Editing a nanobody against a bacterial acylphosphatase

The surface that the nanobody covered on its target, an acylphosphatase from Bacillota, consisted of one face of a helix and the exposed edge of a neighbouring β-strand. It mixed charged side chains with nonpolar ones and offered backbone groups for hydrogen bonding. Every structure and outcome described here was computed, and no affinity measurement supports these predictions.

Target sequence: MNFFKKFQTKYPKNPISATTEPLPIGDEVRMHYRFTGLVQGVGFRVEMWRRAMNMKLTGWVKNNFDGSVDAELQGPRQRIEKLIQQMHEIPRIHIETMDCQEIPLQEESEFELLNY

Starting nanobody: QVKLEESGGGSVQTGGSLRLTCAASGRTDSVKVMGWFRQAPGKEREFVSGILKKGTILGYADSVKGRFTISRDNAKNTVDLQMNSLKPEDTAIYYCAALKTFPFVYREENYDYWGQGTQVTVSS

Co-folded model of the target and the binder:
């Protein structure tokens, strides 16, 4: 049995607010990303943080010593996908590779800009 | 409205190489991701690798890292999978797949278009 499918079938479907909540809680996922390329010194973490805050996603983003960037994003699947698409569209940022992995949900309330 | 055709499959001995090609035709202007999945006998279909239109590589399955390389040619609308140092466990049907959006690229249910598959058989 796929671990992700098992978790999705166990989450109850919550009512969606008609004006402010685009997706029910039962569609939440958590993703880990690693980005390589021209991704440090170009505002990557700030750009991700701003979008995560606007889309009410939780998680974190940090620079690694090898020049890559790691991030975790949690929230509605469609919002995470939109944020990632937007990061690829920022002209000064050049992502050469992007690895991603679905990971278990966590209890958290913020998106953090981590230093290292 | 997008057609994907795989080629380059076949039989090879352990340690050999094969190059798979996926040609996309039709309304390809909206396709953002192309990738490869494979299904070994008795196993679930698994993600192998993916690539964006602009060339960003979307990772490799752990079992193929360092041996397989994905690339694309936008003028030809093709995506290649160069498979080196092949092992018997690489024996599978390899499927080309395409997405119009930026969903979870590792999950097969999110892909919009599929090829018919091409068999790769690696003998010991």
């Amino acid at each position: 049995m796929n671990f992700f499918k098992k978790f999705q079938t166990k989450y109850p479907k919550n009512p969606i607010s008609a004006t402010t909540e685009p997706l029910p809680i039962g569609d939440e996922v958590r993703m880990h990303y690693r980005f390589t390329g021209l991704v440090q010194g170009v505002g990557f973490r700030v750009e991700m943080w701003r979008r995560a805050m606007n889309m009410k996603l939780t998680g974190w983003v940090k620079n690694n010593f090898d020049g890559s960037v790691d991030a975790e994003l949690q929230g509605p699947r469609q919002r995470i996908e939109k944020l990632i698409q937007q990061m690829h569209e920022i002209p000064r940022i050049h992502i050469e590779t992007m690895d991603c992995q679905e990971i278990p949900l966590q209890e958290e309330s913020e998106f953090e800009l981590l230093n290292y | 409205q997008v057609k994907l055709e795989e080629s380059g499959g076949g039989s090879v001995q352990t340690g050999g190489s094969l190059r798979l090609t996926c040609a996309a035709s039709g309304r390809t202007d909206s396709v953002k991701v192309m990738g490869w999945f494979r299904q070994a006998p008795g196993k679930e279909r698994e993600f192998v690798s993916g690539i964006l239109k602009k060339g960003t590589i979307l990772g490799y399955a752990d079992s193929v890292k360092g041996r397989f390389t994905i690339s694309r040619d936008n003028a030809k609308n093709t995506v290649d999978l160069q498979m080196n140092s092949l092992k018997p466990e690489d024996t599978a049907i390899y499927y080309c797949a395409a997405l119009k959006t930026f969903p979870f690229v590792y999950r097969e249910e999110n892909y919009d278009y599929w090829g018919q598959g091409t068999q790769v058989t690696v003998s010991s």

Residues are numbered sequentially along each chain, without an antibody numbering scheme. The target's helical face included Arg77, Glu81, Ile84, Gln85 and His88, and the strand ran through Ile95 to Cys100. In the starting model, the binder's CDR2 loop lay along that strand, with its Ile57 making backbone hydrogen bonds to the target's Glu96 and Met98. Leu52, Lys54 and Thr56 of the same loop gathered around the target's His88. The binder's CDR3 loop covered the helix and reached across to the target's Cys100.

Each trial was made on the incumbent, meaning the best design up to that point, and was judged against it.

Trial 1. F102R, in CDR3, was predicted to impair binding. The binder's Phe102 had rested on the target's Ile84, Gln85 and His88, whereas the arginine variant could not be placed on the target with confidence. A phenyl ring supplies a broad nonpolar face, while arginine is flexible and carries a charge that is costly to bury. Losing the ring's fit against the helix was a plausible cause, and Phe102 was kept.

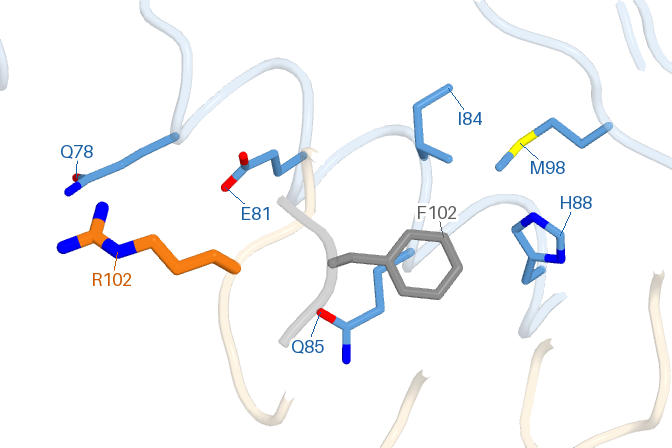
F102R laid onto the earlier design's pose near the target's Ile84, Gln85 and His88, with the old side chain gray, the new one orange and target residues blue. In every panel, a dashed line is a polar contact in that particular model; the text counts only contacts that most of the models share.

Trial 2. G59E, in CDR2, was disfavored by the calculation. The binder's Gly59 had only grazed the target's Met98 and Asp99, and no reliable pose emerged with glutamate there. The edit would have brought a negative charge close to the target's Asp99, so repulsion may have contributed. The starting design remained the incumbent.

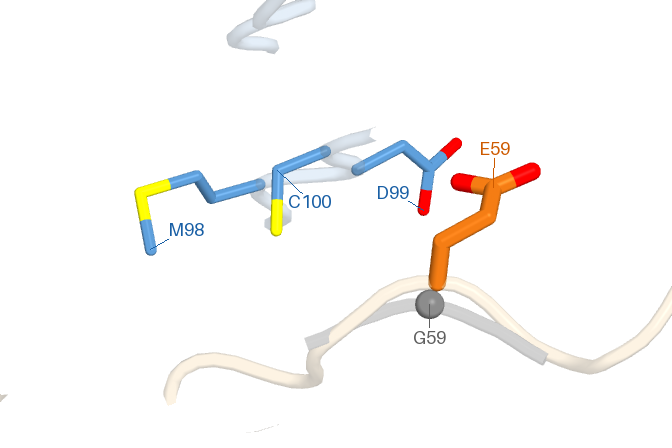
G59E laid onto the earlier design's pose, beside the target's Met98, Asp99 and Cys100.

Trial 3. With F104L and V105Q together in CDR3, the nanobody was predicted to bind more tightly. The binder's Phe104 had lain against the target's Val29, Met31 and Arg77, and the smaller leucine settled against Arg77, Ile80 and Glu81 instead. The binder's Val105 had scarcely reached the target's Cys100, while glutamine formed a hydrogen bond to the target's Glu102. In CDR2, Thr56 gained a hydrogen bond to the target's His88, and Leu58 lost its packing against the target's Met98. A better nonpolar fit at 104 or the new polar contact at 105 could have been responsible, and the trial did not separate them. Both edits were carried forward.

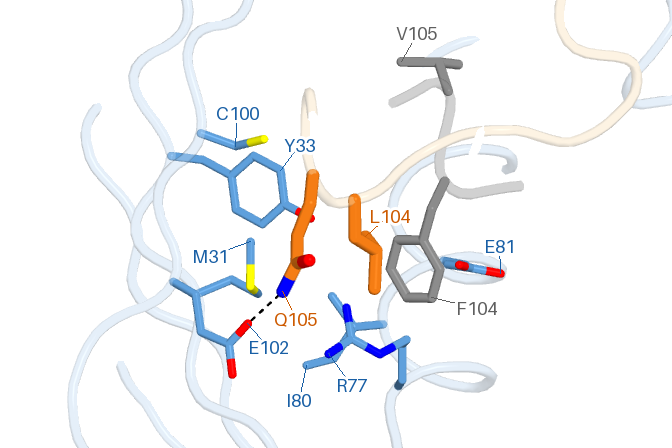
F104L and V105Q with the target's Met31, Arg77, Ile80, Glu81 and Glu102.

Trial 4. The pair L58P and F102V was predicted to impair binding severely. The binder's Leu58 had been in light contact with the target's Met98 and Asp99, and its Phe102 had covered the target's Ile84, Gln85, His88 and Met98. The variant had no dependable pose. Proline lacks a backbone NH and restricts the chain, which could have distorted the strand pairing made by the adjacent Ile57. Valine is nonpolar but has much less reach than phenylalanine. Either edit might have done the damage, and neither was retained.

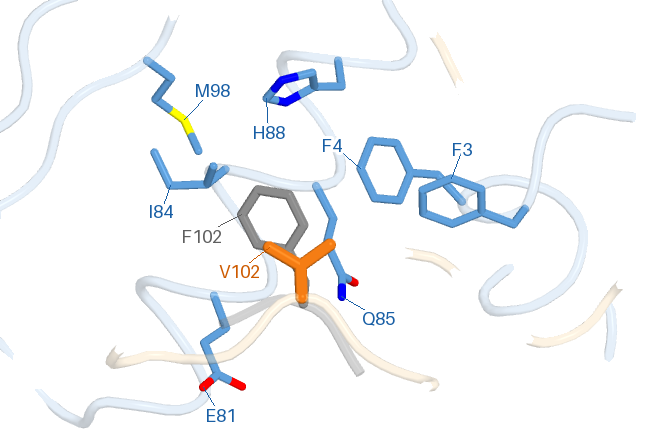
F102V laid onto the earlier design's pose, near the target's Glu81, Ile84, Gln85, His88 and Met98.

Trial 5. Y106F, in CDR3, left predicted binding about the same. The binder's ring packed against the target's Cys100 with or without its hydroxyl group. This suggested that the ring supplied the useful contact and that the hydroxyl added little in this design. The incumbent stayed as it was, with Tyr106.

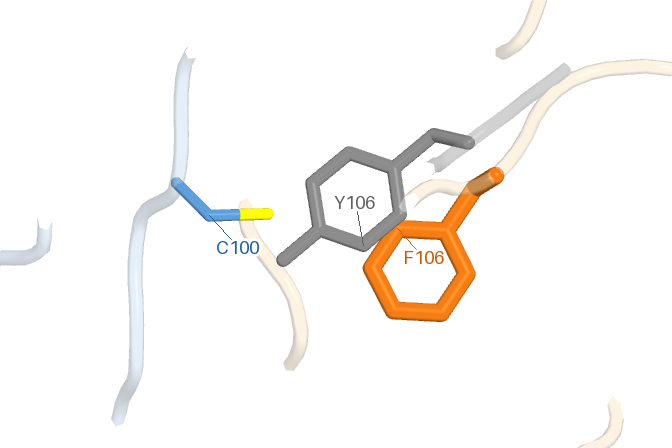
Y106F beside the target's Cys100, with the old binder laid onto the new pose.

Trial 6. The L104Q variant was predicted to bind more weakly. The binder's Leu104 had packed against the target's Arg77, Ile80 and Glu81, and with glutamine the position of the binder became uncertain. Although the target's Arg77 and Glu81 end in charges, their hydrocarbon stems can form a nonpolar surface with Ile80. An amide pressed onto such a surface would give up water with little in return, which may explain the result. Leu104 was kept.

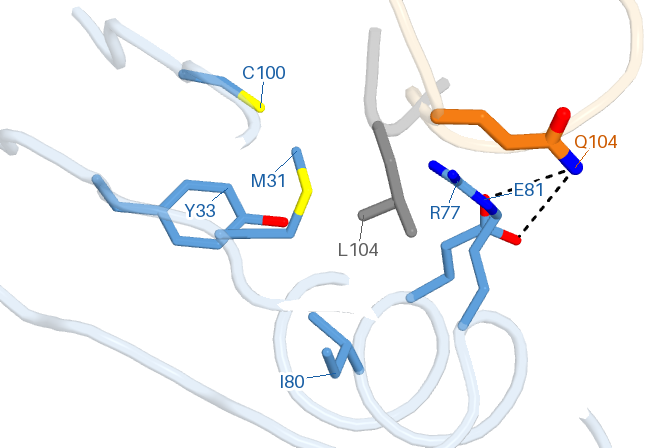
L104Q among the target's Tyr33, Arg77, Ile80 and Glu81.

Trial 7. D29N in CDR1, combined with T56A in CDR2, was disfavored by the calculation. The binder's Asp29 had made no lasting contact with the target. Its Thr56, by contrast, had hydrogen-bonded to the target's His88 and the backbone of Ile95, while packing against His88, Ile95 and Thr97. The variant yielded no trustworthy pose. Alanine lacks both the hydroxyl and the branch of threonine, making T56A the likelier cause, although it was not tested alone. Both edits were dropped.

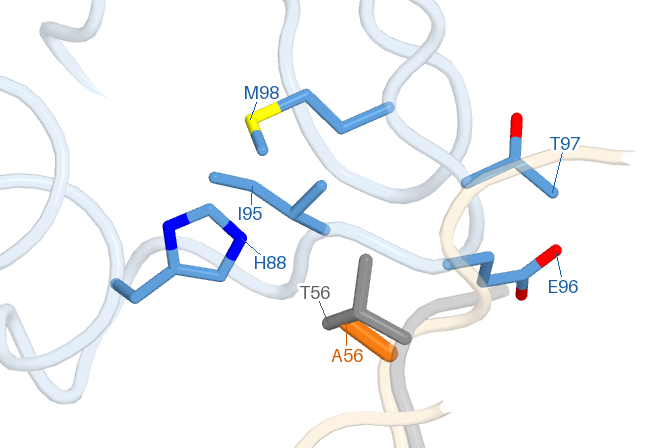
T56A with the target's His88, Ile95 and Thr97.

Trial 8. P103S and Y106F, both in CDR3, were predicted to improve binding. The binder's Pro103 had no persistent contact in the incumbent, and serine only brushed the target's Glu81. Phe106 packed against the target's Cys100 as tyrosine had. The larger changes were in neighbouring binder residues: Phe102 gained packing against the target's Glu81, while Leu104 left the target's Arg77 and Ile80, met Ile84 and formed a backbone hydrogen bond to Glu81. Because Y106F alone had been neutral on the same incumbent, the gain pointed to P103S, alone or in concert with it. Removing proline may have let the loop settle differently on the helix. Both edits entered the incumbent.

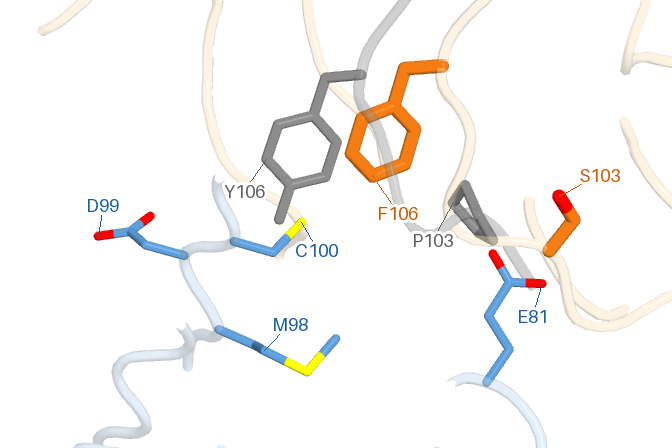
P103S and Y106F with the target's Glu81, Met98, Asp99 and Cys100.

Trial 9. I57F, in CDR2, was predicted to weaken binding. Phenylalanine preserved the backbone hydrogen bonds that isoleucine had made to the target's Glu96 and Met98, but the pose shifted and the binder's Leu104 lost its packing against the target's Glu81. Branched isoleucine suits an extended strand, and the bulkier ring may have altered how the whole binder sat. Intact backbone pairing was thus no guarantee of an equally good fit. Ile57 stayed.

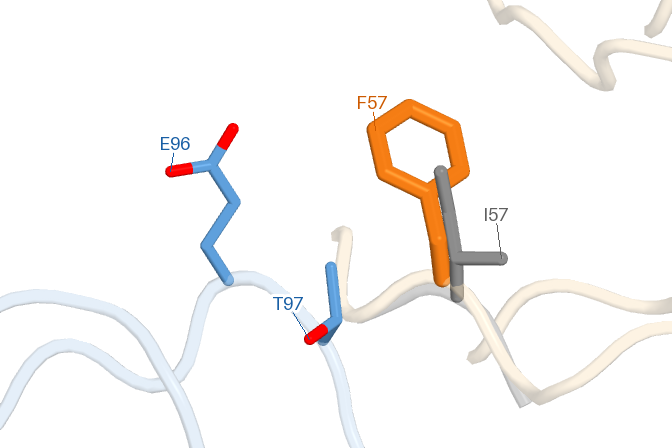
I57F beside the target's Glu96 and Thr97.

Trial 10. The calculation disfavored K32R in CDR1 together with G55T in CDR2. At binder position 32, arginine only skimmed the target's Gln85, as lysine had, and threonine at 55 was as marginal to the target's Glu96 as glycine had been. The binder's Leu104 again lost packing against the target's Glu81. Glycine allows turn conformations that threonine resists, so an indirect effect on the loop was possible, but the local contacts did not identify a cause. Neither edit was kept.

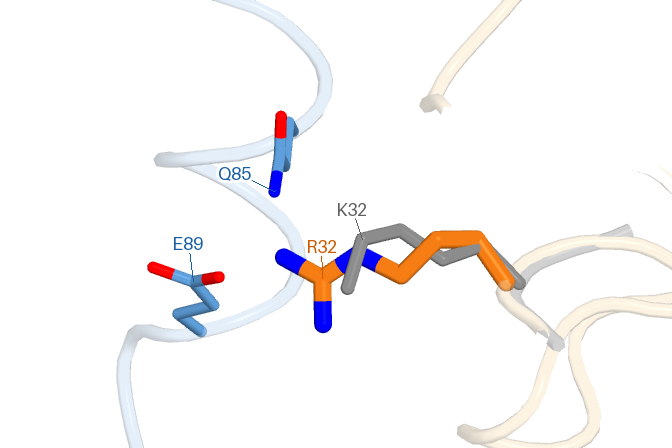
K32R near the target's Gln85 and Glu89.

Trial 11. V33I, in CDR1, was favored by the calculation. Neither valine nor isoleucine at this binder position held a contact with the target, so the interface did not explain the gain. The extra carbon may have improved packing within the nanobody and supported its binding loops. Ile33 was carried forward.

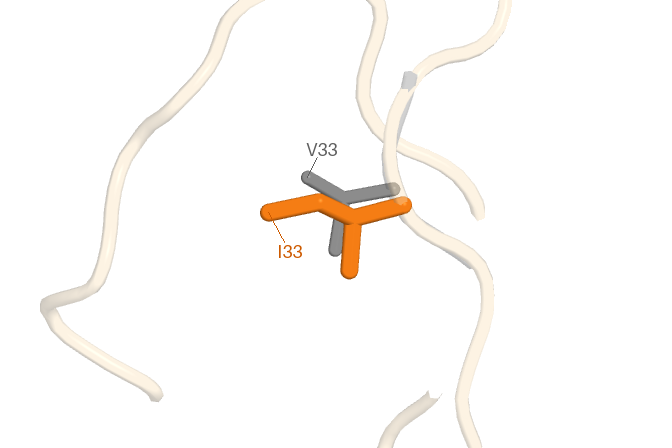
V33I, with no target residue close enough to be drawn.

Trial 12. With T56L in CDR2, the nanobody was predicted to bind much more weakly. The binder's Thr56 had combined hydrogen bonds to the target's His88 and Ile95 backbone with packing against His88, Ile95 and Thr97, and the leucine variant could not be positioned reliably. Leucine is larger and has no hydroxyl, so it could have both crowded the site and left polar groups unsatisfied. This single edit, consistent with the earlier pair containing alanine, suggested a need for a compact hydrogen-bonding side chain. Thr56 was retained.

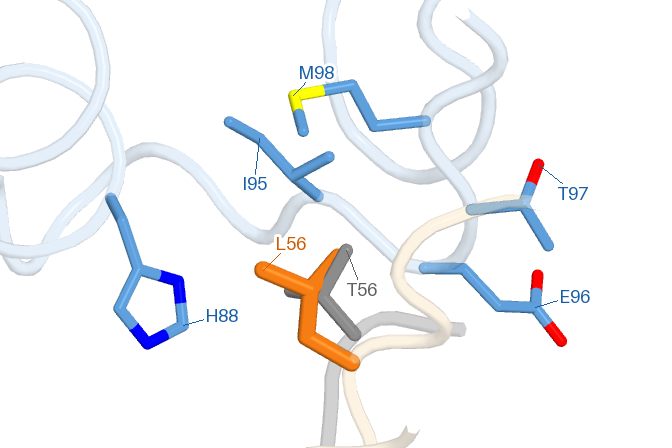
T56L with the target's His88, Ile95, Thr97 and Met98.

Trial 13. K32Y, in CDR1, was predicted to impair binding. Tyrosine made the same glancing contact with the target's Gln85 as lysine, so the ring gained no substantial packing. The contacts offered no clear reason for the loss, and the binder kept Lys32.

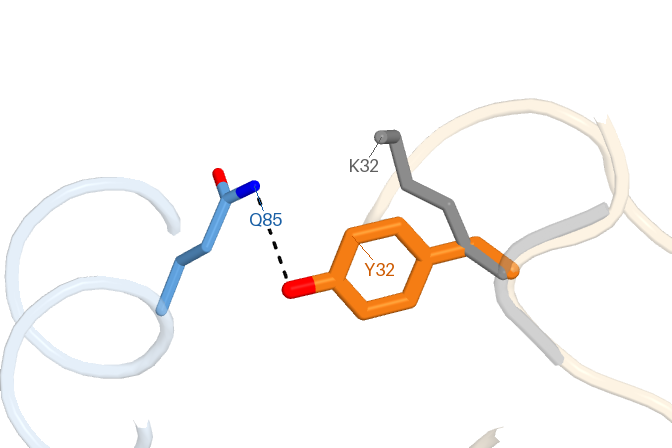
K32Y near the target's Gln85, with the old binder laid onto the new pose.

Trial 14. The Y111F variant, edited in CDR3, was predicted to bind more tightly. This binder position had no stable contact with the target before or after losing its hydroxyl. Any benefit was presumably indirect, perhaps through the way CDR3 folded against the body of the nanobody. Phe111 became part of the incumbent.

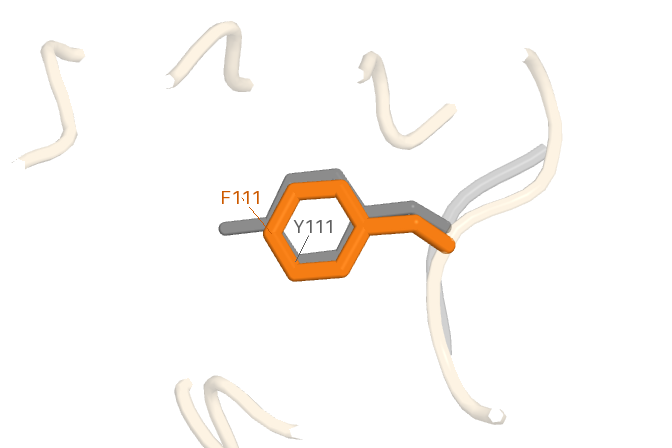
Y111F, with no target residue near enough to be shown.

Trial 15. K32V in CDR1 and Q105I in CDR3 were together disfavored by the calculation. Valine gave up the faint contact between the binder's Lys32 and the target's Gln85. The binder's Gln105 by now lay against the target's Arg77, and isoleucine kept that packing, though it had no side-chain group for hydrogen bonding. The loss could not be assigned to either edit, although every variant that replaced Lys32 had fared worse in the predictions. The incumbent was unchanged.

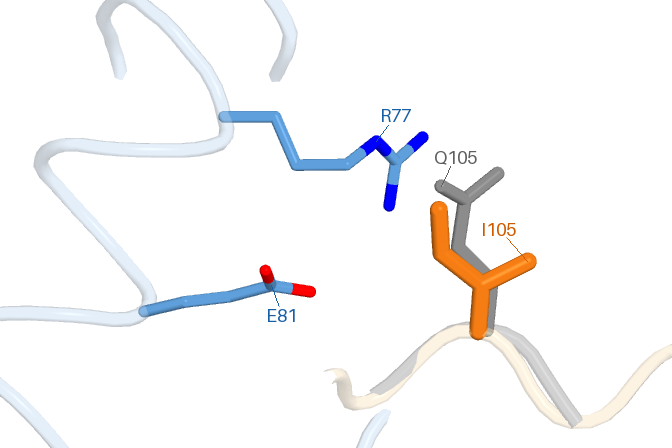
Q105I with the target's Arg77 and Glu81.

Trial 16. G59N, in CDR2, was predicted to improve binding. Where glycine had hardly reached the target's Met98 and Asp99, asparagine packed against Asp99 and Cys100 and hydrogen-bonded to the Cys100 backbone. The binder's Leu58 also regained packing against the target's Met98, and its Leu104 and Phe106 gained packing against the target's Cys100. Read alongside G59E, this suggested that there was room for a side chain here, and that a short neutral amide could engage the strand without the charge penalty of glutamate. Asn59 was carried forward.

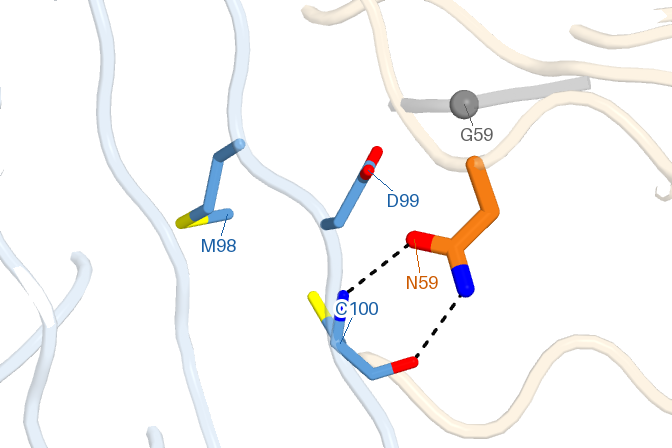
G59N against the target's Met98, Asp99 and Cys100.

Trial 17. With S103Q and F106Y in CDR3, the design was predicted to bind more weakly. Glutamine, like serine, was only in slight contact with the target's Glu81, and tyrosine still packed against the target's Cys100. However, the binder's Leu58 lost packing against the target's Met98, and its Asn59 and Leu104 lost packing against the target's Cys100. The fit along the strand appeared to have loosened. The earlier neutral exchange at 106 cast some suspicion on S103Q, but that comparison had preceded Asn59 and other edits. Neither edit was adopted.

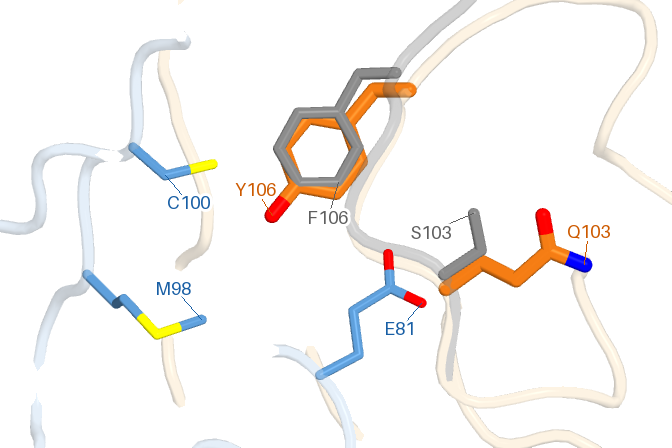
S103Q and F106Y with the target's Glu81, Met98 and Cys100.

Trial 18. L104R was predicted to impair binding greatly. The binder's Leu104 had by this stage nestled among the target's Tyr33, Glu81, Ile84, Met98 and Cys100, with a backbone hydrogen bond to Glu81. Arginine abandoned these contacts and lay against the target's Arg77, bringing positive charges together. The binder's Thr56 and Asn59 lost packing against the target's His88 and Cys100, respectively, and its Gln105 lost a hydrogen bond to the target's Arg77. New hydrogen bonds ran from the binder's Asn59, Thr101 and Ser103 backbone to the target's Asp99, Glu81 and Arg77, respectively. They apparently could not offset the lost nonpolar packing and the repulsion, and Leu104 stayed.

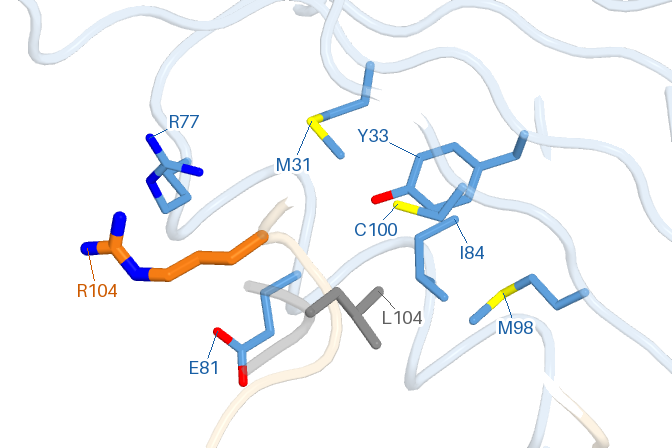
L104R with the target's Tyr33, Arg77, Glu81, Ile84, Met98 and Cys100.

Trial 19. L104G with F106Y was strongly disfavored by the calculation. The binder's Gly104 kept the backbone hydrogen bond to the target's Glu81 but lost all of leucine's packing, while Tyr106 still lay against the target's Cys100. The binder gained a backbone hydrogen bond from Asn59 to the target's Met98, a hydrogen bond from Ser103 to the target's Glu81, and a salt bridge from Arg107 to the target's Glu102. Removing the leucine side chain was the likelier cause, in keeping with the glutamine and arginine results, though F106Y may have contributed. Once more, added polar contacts did not compensate, and both edits were discarded.

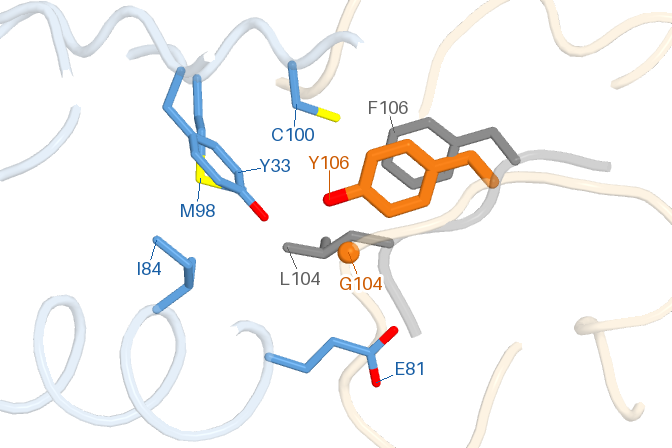
L104G and F106Y with the target's Tyr33, Glu81, Ile84, Met98 and Cys100.

The best design overall was the one from trial 16, carrying V33I, G59N, P103S, F104L, V105Q, Y106F and Y111F. It was predicted to bind far more tightly than the starting nanobody, and its interface was modelled with confidence.

Final nanobody: QVKLEESGGGSVQTGGSLRLTCAASGRTDSVKIMGWFRQAPGKEREFVSGILKKGTILNYADSVKGRFTISRDNAKNTVDLQMNSLKPEDTAIYYCAALKTFSLQFREENFDYWGQGTQVTVSS

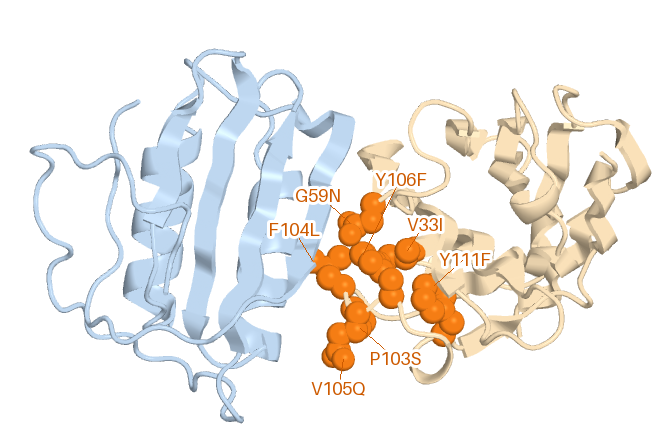
The whole final complex, with the target pale blue, the binder pale orange and the side chains that differ from the start shown as orange spheres.

For this target, the predictions favored nonpolar packing from CDR3 combined with hydrogen bonding along the strand edge from CDR2. In CDR3, they favored leucine at 104 between the target's helix and strands, phenylalanine at 102 over the target's Glu81, Ile84 and Gln85, and an aromatic ring at 106 against the target's Cys100. Serine at 103 and glutamine at 105, the latter hydrogen-bonded to the target's Arg77, accompanied these, although neither was tested alone.

In CDR2, the predictions favored a small hydroxyl-bearing threonine at 56 for the target's His88 and Ile95 backbone, isoleucine at 57 for the strand pairing, and a neutral asparagine at 59 for the target's Cys100 backbone. The binder's Leu52 and Lys54 also held the target's His88 but were never varied. At the margin of the interface and beyond it, the binder's Lys32, Ile33 and Phe111 were preferred for reasons the contacts did not reveal.

The predictions argued against arginine at binder position 102, polar or charged side chains at 104, glutamate at 59, and greater bulk at 56 or 57. Glycine at 104 and proline at 58 were also suspect, though each was seen only alongside another edit. Above all, the predictions disfavored giving up the nonpolar packing at 104, even when new hydrogen bonds or a salt bridge appeared in exchange.